The target was the CPCC family cysteine-rich protein from Campylobacter rectus: MIRCPCCGYLTMKYINANDGFCVDICPVCFWQFDNISNSDPDRSRGPNSVSLNQAKENYKKMGAMEERFLHFVRPP

The starting nanobody, numbered sequentially like the target, was: QVQLVESGGGLVQAGGSLRLSCAASGFTVRSADLAWYRQAPGKEREWVAAIARGDGYTRYADSVKGRFTISRDNAKNTVYLQMNSLKPEDTAVYYCNVLAYSGGYLEDEYWGQGTQVTVSA

All structures and binding outcomes here are computed predictions, with no affinity measurements behind them.

The first variant put Asn97Val and Leu99Lys into the nanobody's CDR3. Asn97 had grazed the target's Phe72, while Leu99 lay against its Phe30, Phe69 and Phe72. The pair was predicted to weaken binding greatly, so the starting design remained the parent, the best design so far. No reliable pose emerged. A charged lysine among aromatic rings was the likely problem, although Val97 could have contributed.

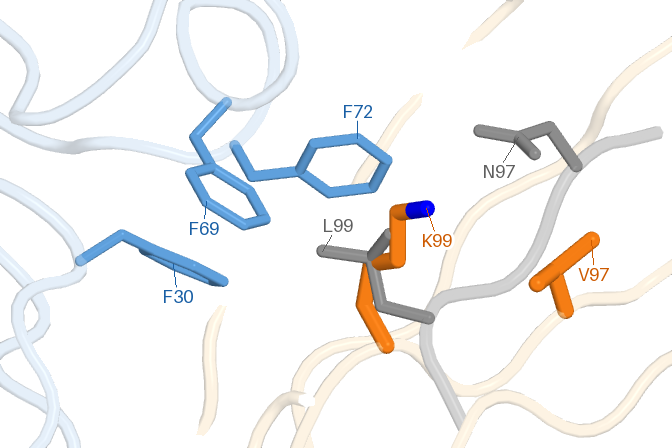
Leu99Lys and Asn97Val are shown beside target Phe30, Phe69 and Phe72, with old side chains in gray, new ones in orange and target residues in blue. Here and below, any dashes link polar atoms that lie close in one sampled model; the text counts only contacts that most of the models share.

Arg53Lys in CDR2 was paired with Gly104Asn in CDR3. Arg53 had hydrogen-bonded to the backbone of target Ile25, and Gly104 had brushed target Val23, Ile25 and Gln32. Predicted binding was essentially unchanged, and the parent was kept. Lys53 lost the hydrogen bond and only skimmed target Arg74, while Asn104 rested on Val23. Gains elsewhere, including a salt bridge from binder Glu109 to target Arg68, may have offset the loss.

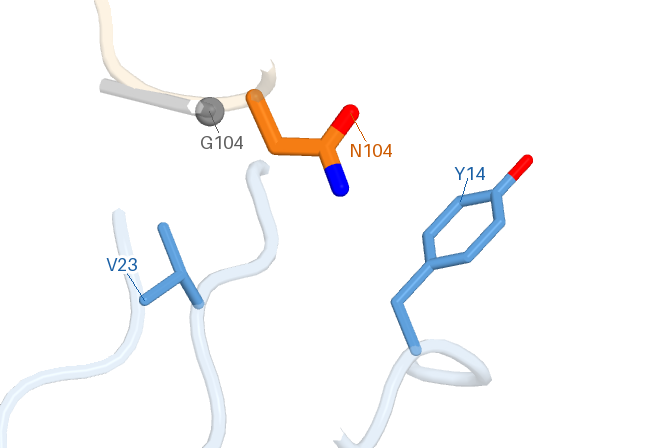
Gly104Asn is shown with target Tyr14 and Val23.

Tyr57Ile and Leu106Met changed a CDR2 ring that lay on the target's Arg74 and Pro75 and a CDR3 leucine that met its Phe69. This variant came out far behind in the prediction and was dropped. It could not be placed on the target with confidence. Branched isoleucine may have been a poor substitute for a flat ring, but the methionine's effect could not be separated.

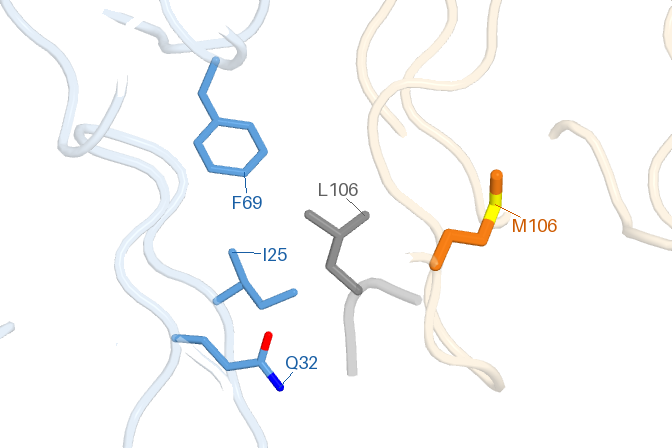
Leu106Met is overlaid on the parent's pose, near target Ile25, Gln32 and Phe69.

Asp55Val altered the CDR2 residue that formed a salt bridge with target Arg74. On its own, it was predicted to be severely damaging and was discarded. The model gave no dependable binding arrangement. Valine cannot pair with arginine's positive charge, which suggested that the salt bridge helped anchor the nanobody.

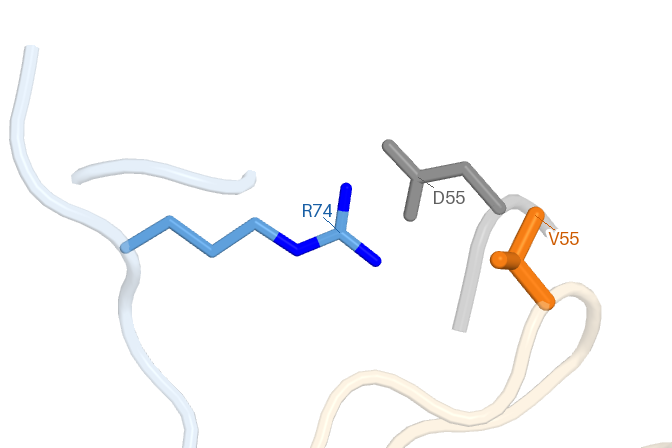
Asp55Val is shown next to target Arg74.

Tyr101His and Glu107Leu both fell in CDR3, where Tyr101 had leaned on target Ile25 and Glu107 had no steady partner. Together they were predicted to strengthen binding, and the variant became the parent. His101 hydrogen-bonded to target Gln32. Leu107 settled against target Ile25, Phe30 and Phe69, and its backbone bonded to target Arg68. The pose shifted: binder Leu106 moved from Phe69 to target Pro47, binder Tyr105 gained a backbone bond to Gln32, and binder Arg53 lost its bond to Ile25. Covering a hydrophobic patch with leucine and giving glutamine a polar partner could both have helped.

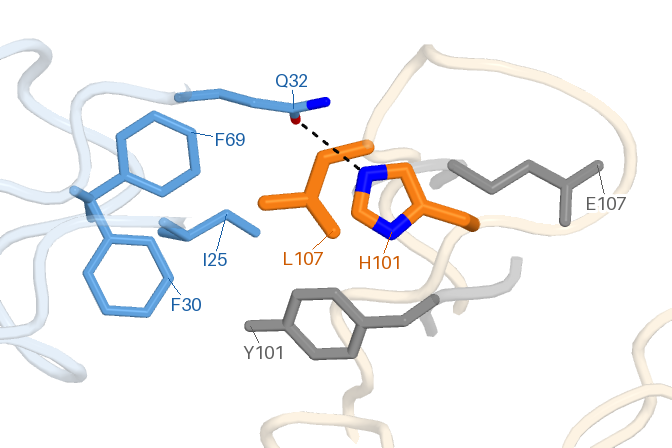
Glu107Leu and Tyr101His are shown with target Ile25, Phe30, Gln32 and Phe69.

Leu99Val and His101Asn shrank the leucine touching target Phe30, Phe69 and Phe72 and the histidine bonded to target Gln32. The combination fell behind in the prediction and was not kept. Val99 no longer reached Phe30, and Asn101 lost the hydrogen bond, making only glancing contact with target Val23. Either side chain may have been too short to fill its place.

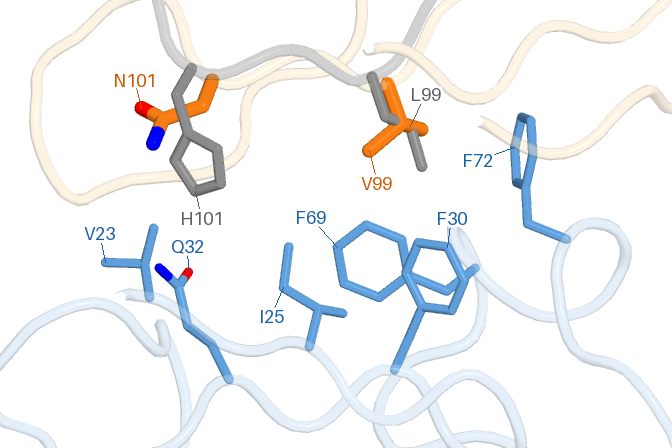
Leu99Val and His101Asn are shown among target Val23, Ile25, Phe30, Gln32, Phe69 and Phe72.

In CDR1, Asp33Tyr replaced an acidic residue lying against the target's Phe30 and Phe72. The mutation was predicted to be advantageous and was carried forward. Tyr33 kept those neighbors and also reached target Ile25. Binder Ala50 now met Phe72, and binder Arg53 lay against Ile25 and bonded to the backbone of target Val23. An aromatic ring probably suited this nonpolar surface better than a carboxylate, which is costly to strip of water.

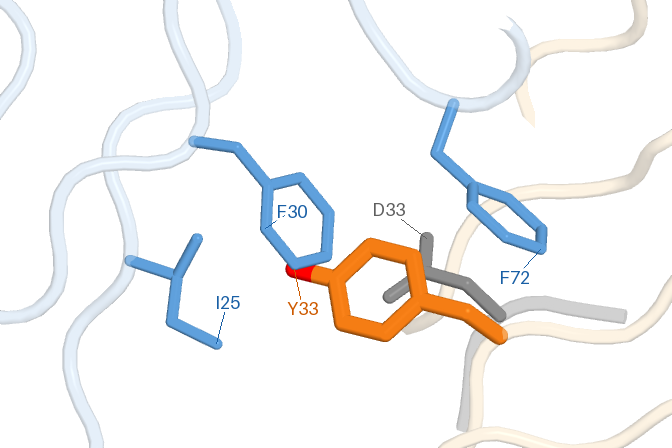
Asp33Tyr is shown with target Ile25, Phe30 and Phe72.

His101Trp was combined with Tyr105Ser. His101 had touched target Val23 and bonded to target Gln32, while Tyr105 had covered target Phe21 and Pro47 and made its own backbone bond to Gln32. The prediction put this variant far behind, leaving the parent in place. Trp101 lay on Val23 and target Ile25, Ser105 retained only Pro47, and neither bonded to Gln32. Losing that polar anchoring along with the ring over Phe21 was a plausible cause.

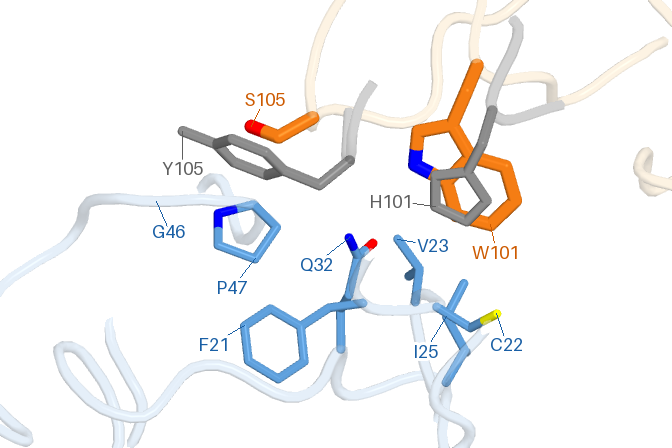
Tyr105Ser and His101Trp are shown with target residues including Phe21, Val23, Ile25, Gln32 and Pro47.

Ala35Leu and Asp55Glu enlarged a CDR1 alanine touching target Phe72 and the aspartate paired with target Arg74. They were predicted to weaken binding sharply and were set aside. The pose became too uncertain to read contacts from. Leucine may have crowded Phe72, or the longer glutamate may have misplaced the salt bridge despite keeping the charge.

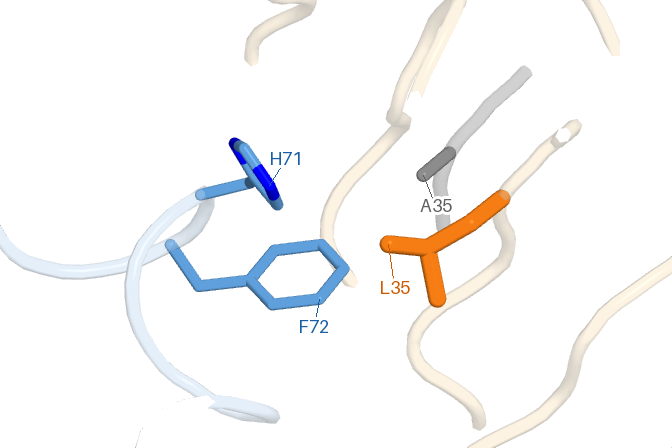
Ala35Leu is shown beside target His71 and Phe72.

Leu34Met, Leu99Tyr, Ala100Val and Tyr105Trp came as one variant. Leu34 had grazed target Phe72, Leu99 had met target Phe30, Phe69 and Phe72, and Ala100 had no steady contact. Tyr105 had covered target Phe21 and Pro47, with its backbone bonded to target Gln32. The set came out ahead in the prediction and formed the new parent. Met34, Val100 and Trp105 behaved much like their predecessors, and Tyr99 kept Phe69 and Phe72 but not Phe30. Larger rings might have covered the surface more fully, but the contacts did not explain the gain or single out a mutation.

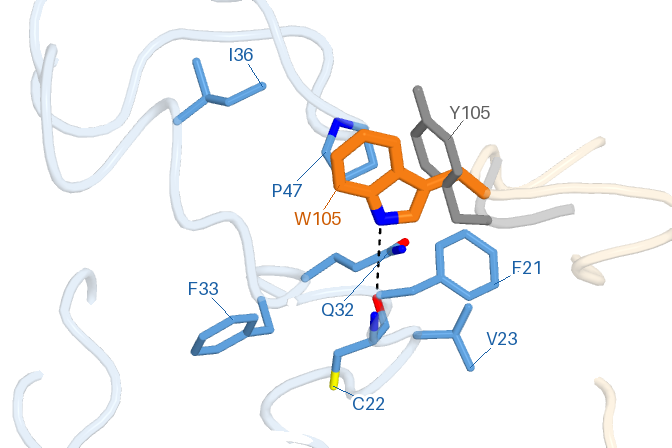
Tyr105Trp is shown with target residues including Phe21, Gln32, Ile36 and Pro47.

Asp55Arg reversed the charge facing target Arg74, and Leu106Ile reshaped the side chain resting on target Pro47. The two were predicted to be damaging and were not adopted. Ile106 still met Pro47, but Arg55 found no steady partner, and binder Arg59 lost its hydrogen bond to the backbone of target Val73. The missing salt bridge was the likelier cause, though the contacts did not show why the setback was milder than with valine.

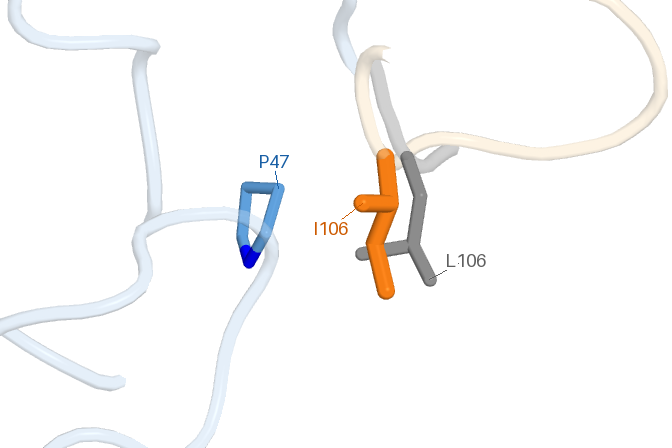
Leu106Ile is shown against target Pro47.

Tyr57Phe removed the hydroxyl from the ring lying along target Arg74. The change was predicted to be tolerated, with no clear gain, so tyrosine stayed. Phe57 made the same contact, suggesting that the ring did the work and the hydroxyl added little.

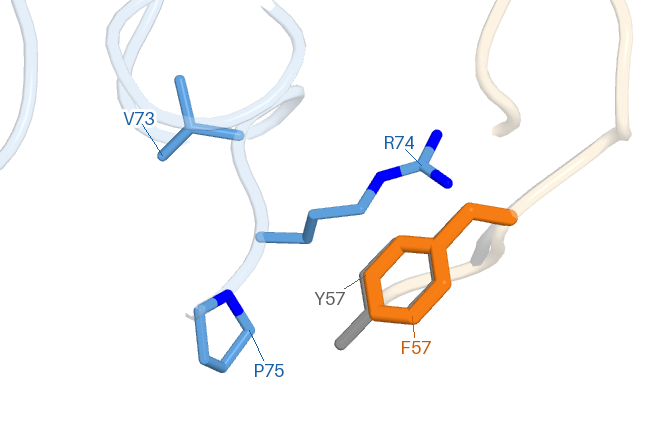
Tyr57Phe is shown with target Val73, Arg74 and Pro75.

His101Tyr restored the starting residue where histidine now touched target Val23, Ile25 and Gln32 and hydrogen-bonded to the last. This single mutation was predicted to weaken binding, and histidine was retained. Tyr101 kept the hydrogen bond and the contacts with Val23 and Ile25, but it no longer nestled against Gln32, and binder Leu107 lost Ile25. A hydrogen bond alone was apparently not enough, and the compact histidine ring probably fitted its surroundings better.

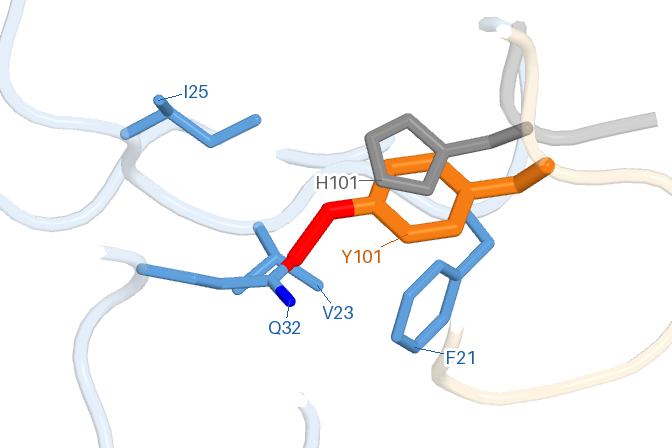
His101Tyr is shown with target Phe21, Val23, Ile25 and Gln32.

Tyr33Asp, Met34Leu, Tyr99Leu and His101Tyr returned several positions to their starting residues. On the target, Tyr33 had covered Ile25, Phe30 and Phe72, Met34 had brushed Phe72, Tyr99 had met Phe69 and Phe72, and His101 had engaged Val23, Ile25 and Gln32. The variant finished far behind in the prediction and was rejected. The pose shifted, Asp33 held only Phe72, and Tyr101 held only Ile25. Leu99 regained Phe30, but binder Arg53 lost Val23 and Ile25. The result agreed with the single mutations at positions 33 and 101, without revealing each reversal's share.

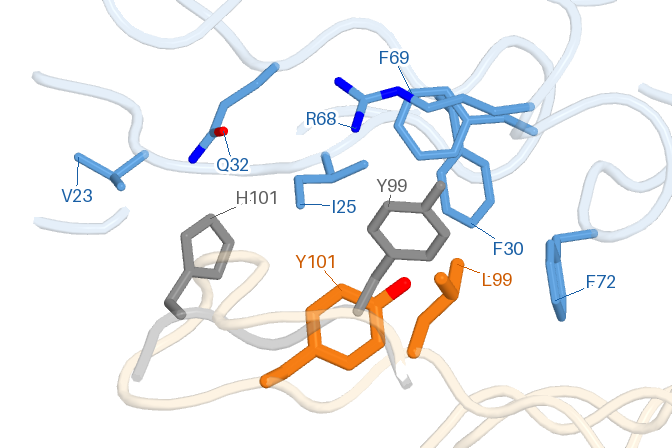
Tyr99Leu and His101Tyr are shown with target residues including Ile25, Phe30, Gln32, Phe69 and Phe72.

Ala52Ser in CDR2 was joined by Ser102Thr in CDR3. Ala52 had lightly touched target Phe72 and Arg74, and Ser102 had no steady contact. Binding was predicted to strengthen, making this variant the parent. Ser52 hydrogen-bonded to the backbone of Phe72, while Thr102 still lacked a partner. Adding a polar contact with little extra bulk was the likeliest explanation, although serine was not tried alone.

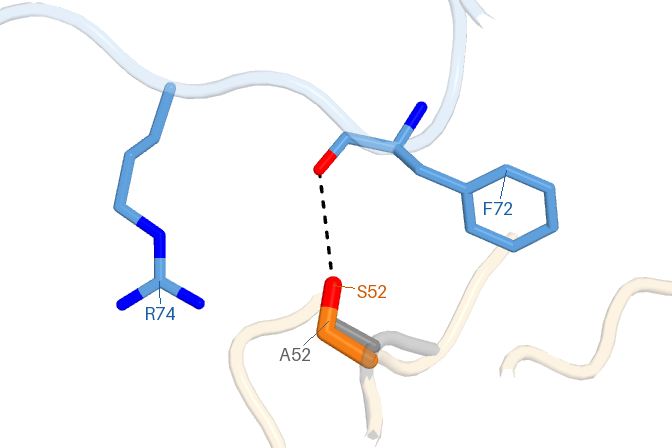
Ala52Ser is shown beside target Phe72 and Arg74.

Ala35Phe and Ser52Lys replaced the alanine against target Phe72 and the serine bonded to its backbone. They were predicted to be highly damaging, and the parent stood. No trustworthy complex was obtained. Both side chains may have been too bulky for the space around Phe72, and lysine would also have brought positive charge near target Arg74.

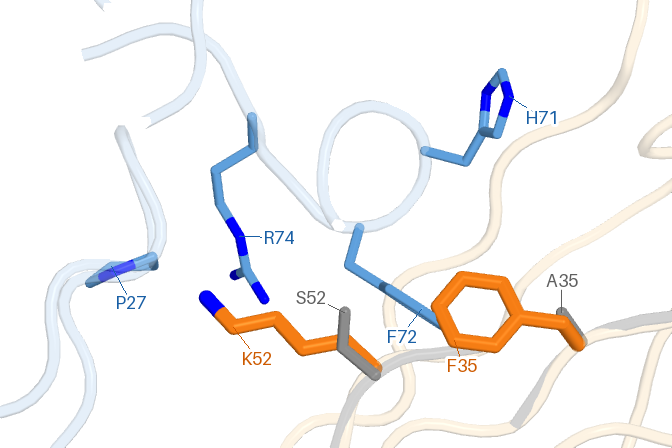
Ala35Phe and Ser52Lys are overlaid on the parent's pose, with target Pro27, His71, Phe72 and Arg74.

The best design overall carried Asp33Tyr, Leu34Met, Ala52Ser, Leu99Tyr, Ala100Val, Tyr101His, Ser102Thr, Tyr105Trp and Glu107Leu. It came out far ahead of the start in the prediction, with a confidently modelled interface. Its sequence was: QVQLVESGGGLVQAGGSLRLSCAASGFTVRSAYMAWYRQAPGKEREWVAAISRGDGYTRYADSVKGRFTISRDNAKNTVYLQMNSLKPEDTAVYYCNVYVHTGGWLLDEYWGQGTQVTVSA

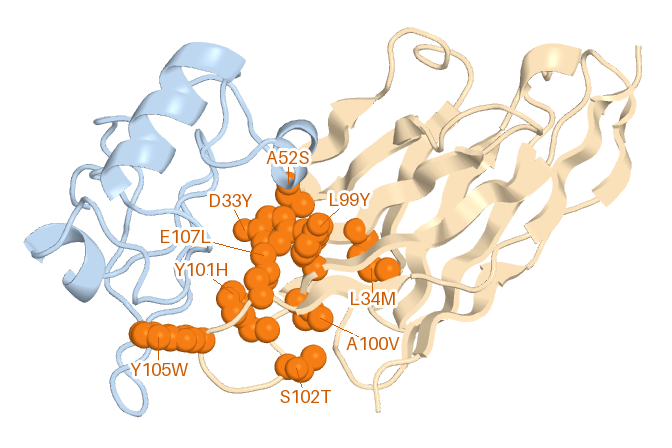
The final complex is shown with the target in pale blue, the binder in pale orange and side chains that differ from the start as orange spheres.

The predictions favored aromatic or hydrophobic cover for the target's Ile25, Phe30, Phe69 and Phe72, supplied by binder Tyr33, Tyr99 and Leu107, with Tyr33 the best isolated gain. Small binder residues, Ala35, Ala50 and Ser52, fitted around Phe72. The target's Arg74 was best served by binder Asp55 and a ring at position 57, either tyrosine or phenylalanine. On the other side, the favored design set His101 against target Gln32 and the large ring of Trp105 over target Phe21, Ile36, Gly46 and Pro47. Binder Trp47 met target His71, and binder Ser52, Arg53 and Arg59 hydrogen-bonded to the target's backbone.

The predictions argued most directly against losing binder Asp55, keeping aspartate at position 33 or exchanging His101 for tyrosine. On the weaker evidence of combined mutations, they also disfavored bulk at binder positions 35 and 52, lysine or valine at 99, and giving up the ring at 57 or 105.